User: The target is 5'-deoxynucleotidase.

Target sequence: MNGNNLENLEKIFDFLEVAEKLKSTLRYNKTTSGRQESTAEHSWRLALMIFMLADELKLEIDVSRAVKIALVHDLAEALTGDIDAILIAEGKISKEEKEIQEARAVEKIQQTLPALVGKEITALQNEYNENKTREAKFVKALDKIETLTQLAESGYKIYDKPEFIANYADKAVGEFPELLETLKIVKRKLKIEFKKGNIQWKKEYDNFCLT

Starting minibinder: SPMTPLEKLAAEYKELTAQFRAALIANGFNPERVKQANIGDLLDFAEAYPEQDPNDELEKLMKEIRETKALILKELQ

Model: Every structure and outcome here reflects how a prediction model sees the interface, and none is a laboratory measurement.

User: What does p.Asn30Ser do in the binder's loop after helix 1?

Model: Predicted binding is about the same, so the starting design remains the incumbent. Asparagine and serine both hydrogen-bond to target Tyr28 through their backbone, which probably explains why the side chain swap matters little.

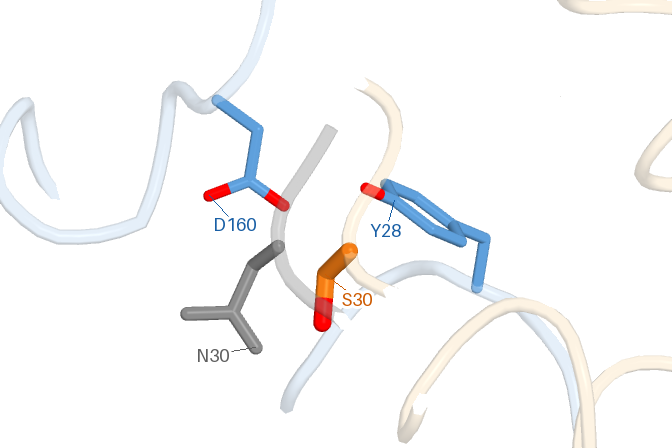
The change p.Asn30Ser, with the old side chain gray, the new one orange, and target Tyr28 and Asp160 blue. These views use one predicted model apiece and draw its polar contacts as dashes; the description keeps to bonds found in a majority of the models.

User: What about p.Glu7Ala and p.Ala11Lys in helix 1, with p.Gln52Lys in a loop?

Model: This design is predicted to bind better and becomes the incumbent. Binder position 7 trades a faint contact with target Ala103 for one with Val106, Lys11 now grazes target Leu87, and position 52 still has no lasting partner. Such light contacts do not explain the gain.

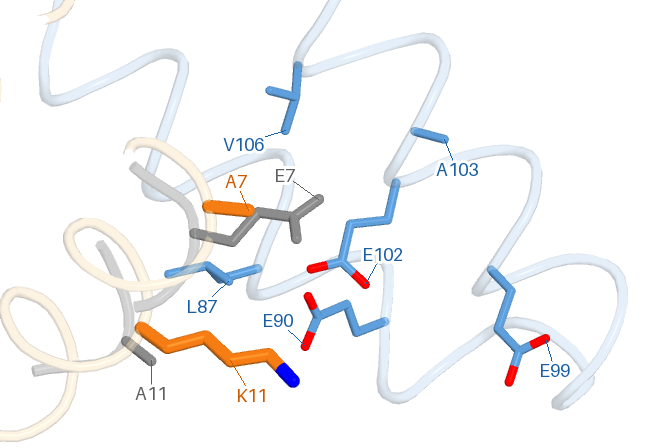
The changes p.Glu7Ala and p.Ala11Lys, with target Leu87, Glu102, Ala103 and Val106.

User: How do p.Arg33Glu, p.Asp41Ala and p.Tyr49Leu fare?

Model: They come out far behind and are dropped, with the binder no longer placed reliably. In the incumbent, Arg33 of helix 2 forms a salt bridge with target Asp160 and hydrogen-bonds to the target backbone at Tyr28 and Ile158. Binder Asp41 pairs with target Arg27, and Tyr49 rests against target Phe164. Reversing one charge and deleting another plausibly breaks both salt bridges.

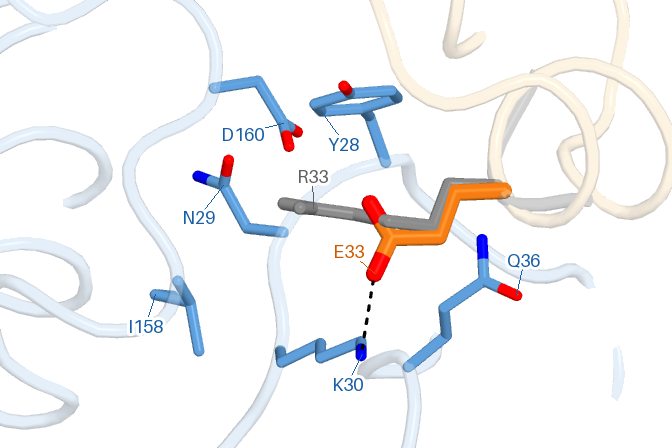
The change p.Arg33Glu, with target Tyr28, Ile158 and Asp160.

User: And p.Lys11Arg with the loop changes p.Phe29Asp and p.Asn38Trp?

Model: The modelled interface deteriorates sharply, so the incumbent stays. Binder Arg11 and Asp29 gain salt bridges to target Glu102 and Lys161, respectively, but the old Phe29 contacts with target Tyr28 and Phe164 vanish. Trp38 keeps the backbone pairing with target Leu26 while losing asparagine's side-chain hydrogen bond to it. The new charge pairs apparently cannot offset these losses.

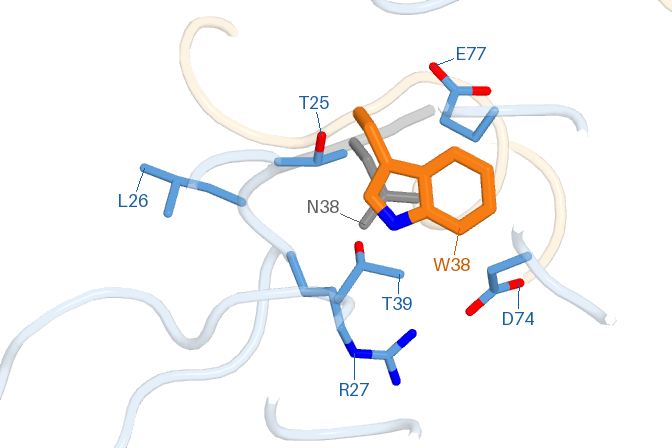
The change p.Asn38Trp, with target Thr25, Leu26, Thr39 and Glu77.

User: What comes of p.Leu42Tyr, p.Pro50Asn and p.Ile72Trp?

Model: This step is predicted to diminish binding greatly and is discarded. In helix 4, Trp72 reaches target Ala76, Leu79 and Thr80, where isoleucine only brushed Ile83. Asn50 loses proline's faint touch on target Glu163. Tyr42 still meets target Tyr28, but binder Phe29 and Asn30 lose their hold on that residue, suggesting that the larger side chain crowds the site.

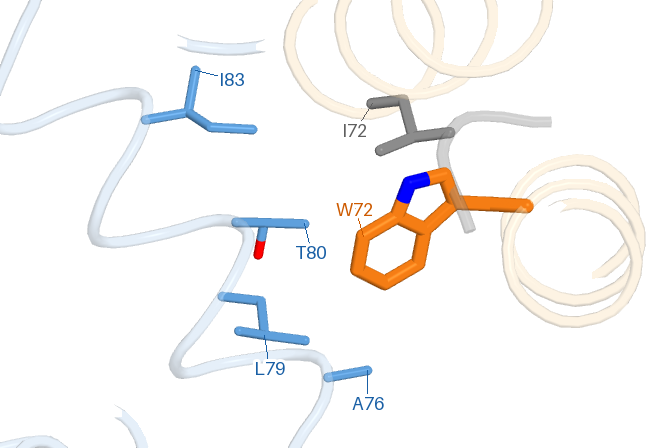
The change p.Ile72Trp, with target Ala76, Leu79, Thr80 and Ile83.

User: What about the loop changes p.Ala37Ile, p.Asn38Gln and p.Leu76Glu?

Model: The variant is predicted to bind far worse and is not kept. Its placement is uncertain, so only the old contacts offer clues. Binder Ala37 lies against target Arg27 and Tyr28, and Asn38 hydrogen-bonds to target Leu26 and Thr39, an arrangement that larger residues may disturb. Leu76 sits among target Leu79, Ile109 and Leu113, an unpromising hydrophobic setting for a carboxylate.

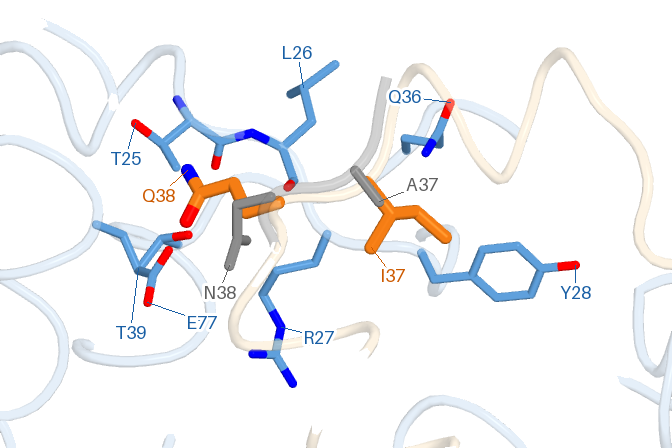
The changes p.Asn38Gln and p.Ala37Ile, overlaid on the earlier pose with target Leu26, Arg27, Tyr28 and Thr39.

User: How does the step with p.Arg33Met, p.Ala46Met and p.Leu76Phe go?

Model: It comes out behind, and the incumbent holds. Met33 preserves arginine's packing against target Tyr28, Lys30 and Gln36, but cannot supply its salt bridge or side-chain hydrogen bonds. Met46 in helix 3 settles against target Phe164, and Phe76 adds target Gln110. The lost polar contacts may outweigh the added packing.

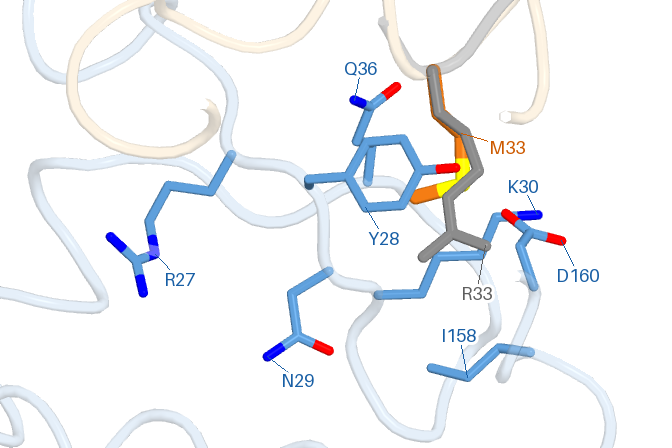
The change p.Arg33Met, with target Tyr28, Lys30, Gln36 and Asp160.

User: And p.Asn30Met, p.Arg33Phe and p.Leu76Met?

Model: The modelled interface deteriorates severely, leaving no dependable arrangement, and none is retained. Methionine keeps binder position 76 hydrophobic and could preserve the backbone bond at position 30. The likelier culprit is Phe33, whose rigid, uncharged ring cannot pair with target Asp160, though this step does not isolate it.

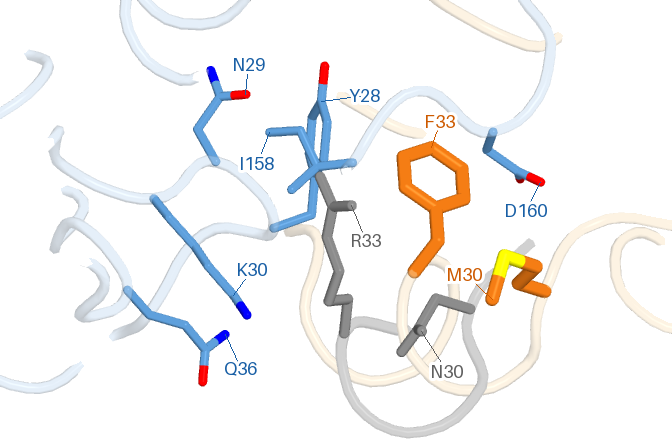
The changes p.Arg33Phe and p.Asn30Met, with target Tyr28, Gln36 and Asp160.

User: What does p.Lys14Ala do in helix 1?

Model: It is predicted to boost binding and joins the incumbent. Lysine lay against target Leu87, whereas alanine nestles among Ile83, Ile86 and Leu87. A small nonpolar residue probably lets the helix sit closer to this hydrophobic patch. Binder Leu6 and Ala7 also gain packing, and Lys11 pairs with target Glu102, although binder Tyr13 and Leu73 give up some contact.

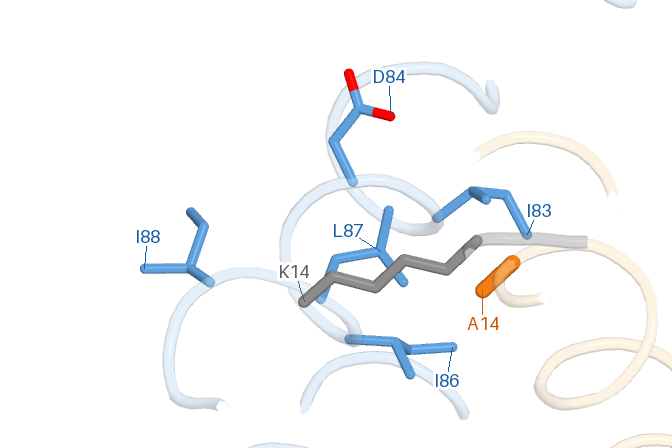
The change p.Lys14Ala, with target Ile83, Ile86 and Leu87.

User: What happens with p.Lys11Gly, p.Arg33Glu and p.Leu42Val?

Model: They fall far behind in the prediction and are set aside, with no trustworthy binding geometry. Glycine cannot keep the salt bridge to target Glu102 and may loosen helix 1. Glu33 would face the like charge of target Asp160, and Val42 has less reach toward target Tyr28. Any of these could contribute.

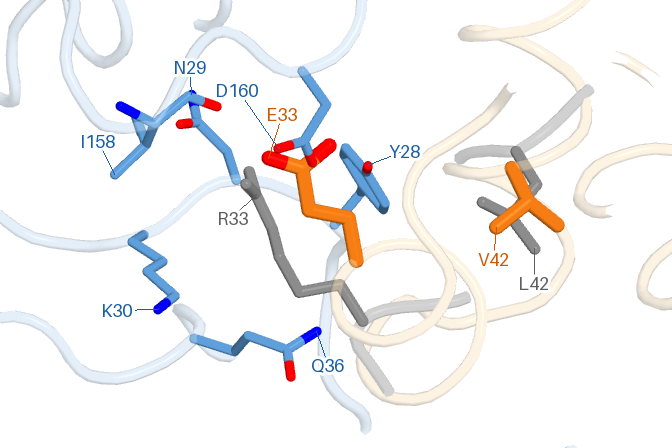
The changes p.Arg33Glu and p.Leu42Val, overlaid on the earlier pose with target Tyr28 and Asp160.

User: And p.Gln77Asn, at the binder's C terminus?

Model: It is predicted to bind worse, so glutamine stays. Gln77 lies against target Val117, while Asn77 only skims target Thr122, perhaps because it is a methylene shorter. Contacts along binder helix 1 also rearrange, including loss of the salt bridge to target Glu102.

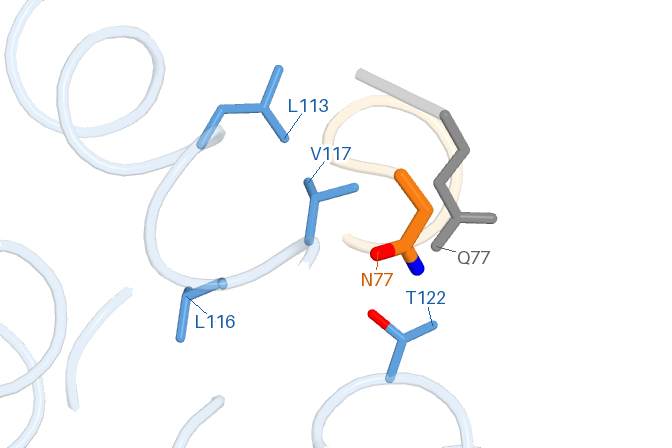
The change p.Gln77Asn, with target Val117 and Thr122.

User: How about p.Asn30Ser, p.Arg33Glu and p.Leu73Glu?

Model: Together they are predicted to diminish binding greatly, and the incumbent stands. The model cannot settle on a placement. Ser30 was neutral alone in the starting design, so suspicion falls on the glutamates: one replaces the partner of target Asp160, and the other puts a charge where helix 4 met hydrophobic target Leu116 and Val117.

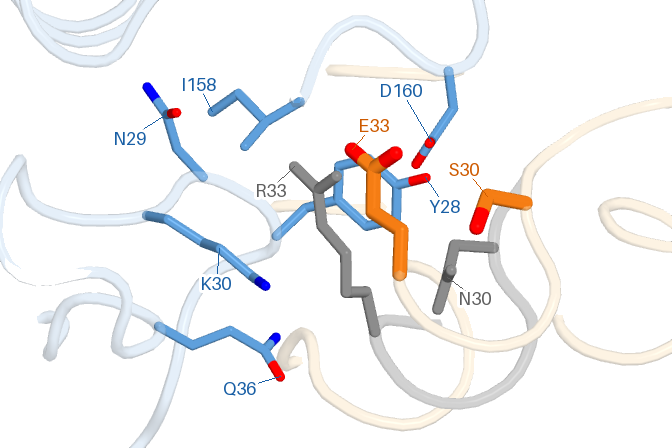
The changes p.Arg33Glu and p.Asn30Ser, overlaid on the earlier pose with target Tyr28, Ile158 and Asp160.

User: What follows from p.Thr17Tyr, p.Ala18Tyr and p.Ala46Tyr?

Model: The design comes out far behind and is dropped. The original helical residues made only glancing contacts. Tyr17 now meets target Thr80 and Asp84, Tyr46 meets target Phe164, and Tyr18 finds no steady partner. The binder shifts, and its Leu6, Ala7 and Lys11 lose contacts, as though the bulky rings pry helix 1 away.

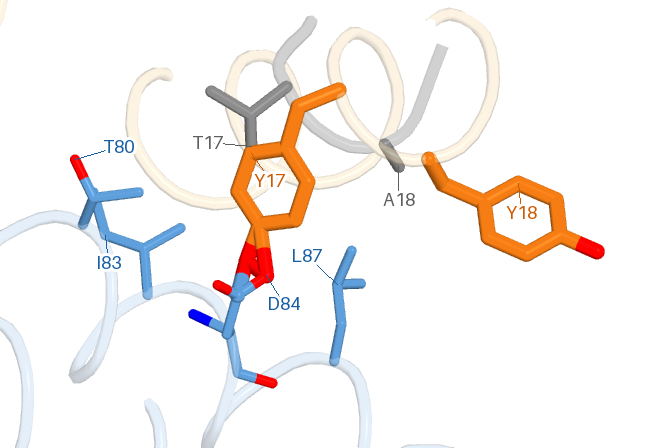
The changes p.Thr17Tyr and p.Ala18Tyr, with target Thr80, Ile83, Asp84 and Leu87.

User: What does p.Lys35Glu do in helix 2?

Model: The modelled interface deteriorates, so lysine remains. It lightly touches target Asp84, whereas glutamate has no lasting contact, and packing thins at binder Ala7, Ala14 and Leu73. Repulsion from that aspartate is possible, but so faint a contact is weak evidence.

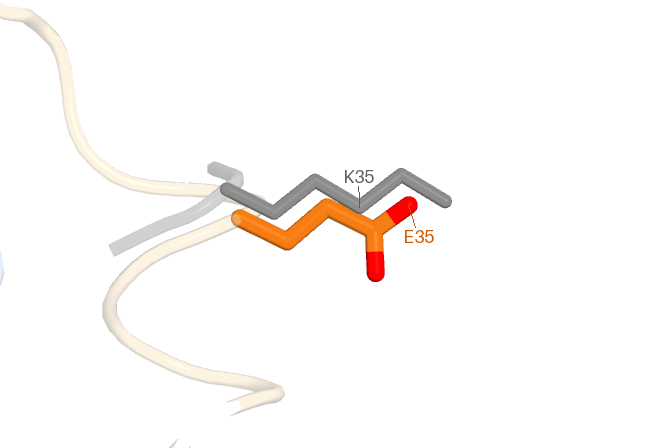
The change p.Lys35Glu, with no target residue near enough to draw.

User: And p.Val34Thr, p.Ile39Pro and p.Lys60Arg?

Model: The modelled interface improves, and all three enter the incumbent. Pro39 rests on target Thr80, which isoleucine only grazed, and proline may suit this position at the start of helix 3. Thr34 eases off target Tyr28 while binder Asn30 gains packing there. Position 60 has no steady target contact either way. No single change can be credited.

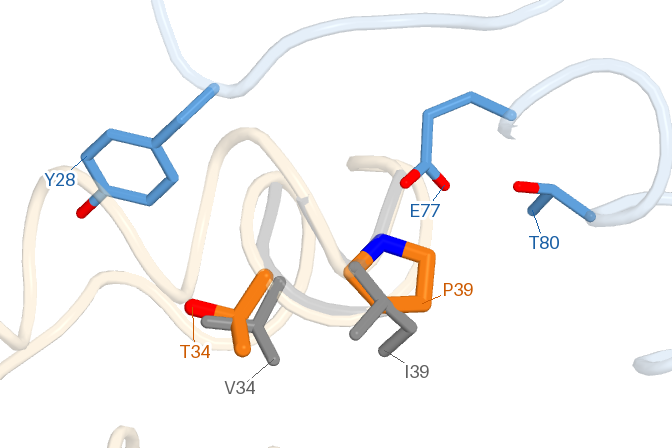
The changes p.Ile39Pro and p.Val34Thr, with target Tyr28, Glu77 and Thr80.

User: What about p.Lys11Tyr, p.Phe29Val and p.Ala37Ser?

Model: This variant is predicted to bind far worse and is not adopted. Binder position 11 moves from target Ile86 to Lys98 and Glu102. Val29 loses target Lys161, and Ser37 exchanges packing against target Arg27 for a hydrogen bond to Gln36. Binder Asn30 also releases target Tyr28, so a poorer fit around that loop may be responsible.

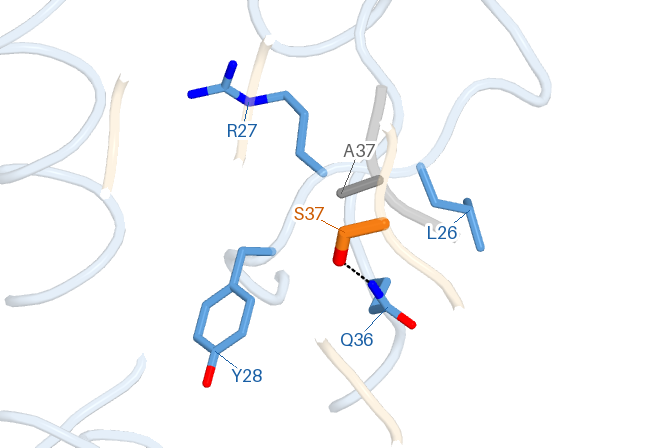
The change p.Ala37Ser, with target Arg27, Tyr28 and Gln36.

User: Which design is best overall?

Model: The incumbent carrying p.Glu7Ala, p.Ala11Lys, p.Lys14Ala, p.Val34Thr, p.Ile39Pro, p.Gln52Lys and p.Lys60Arg is predicted to bind far better than the start, with a confidently modelled interface.

Its sequence: SPMTPLAKLAKEYAELTAQFRAALIANGFNPERTKQANPGDLLDFAEAYPEKDPNDELERLMKEIRETKALILKELQ

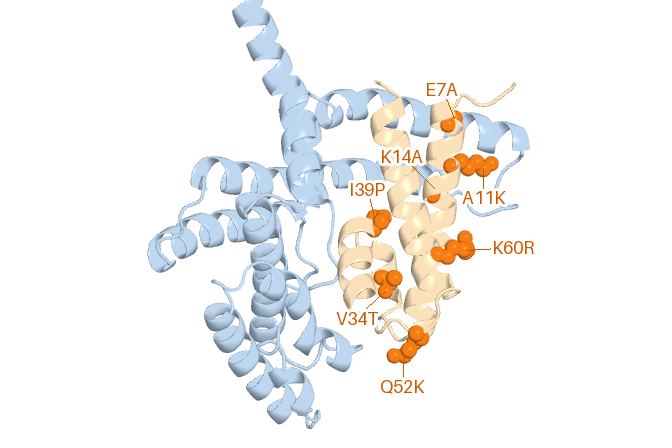
The final complex, with the target pale blue, the binder pale orange, and side chains that differ from the start as orange spheres.

User: What does this target want from a binder?

Model: The predictions favor a close fit around the target loop from Leu26 to Tyr28. On the binder, that means aromatic Phe29, small Ala37, hydrogen-bonding Asn38, and hydrophobic Leu42 and Phe45. Complementary charges surround this core, with binder Arg33, Asp41, Asp44 and Lys69 pairing with target Asp160, Arg27, Lys144 and Glu77, respectively.

Against the target's helices, they favor compact binder residues at Ala7, Ala14 and Pro39, leucines at 6, 73 and 76 for the hydrophobic surface from target Val106 to Val117, and glutamine's reach at binder position 77.

They disfavor replacing binder Arg33, enlarging positions 37 and 38, adding bulky rings at 17, 18 and 46 together, and placing glutamate at 35, 73 or 76. Only positions 14, 30, 35 and 77 are tested alone, so the other preferences are inferred from combined changes and modelled contacts.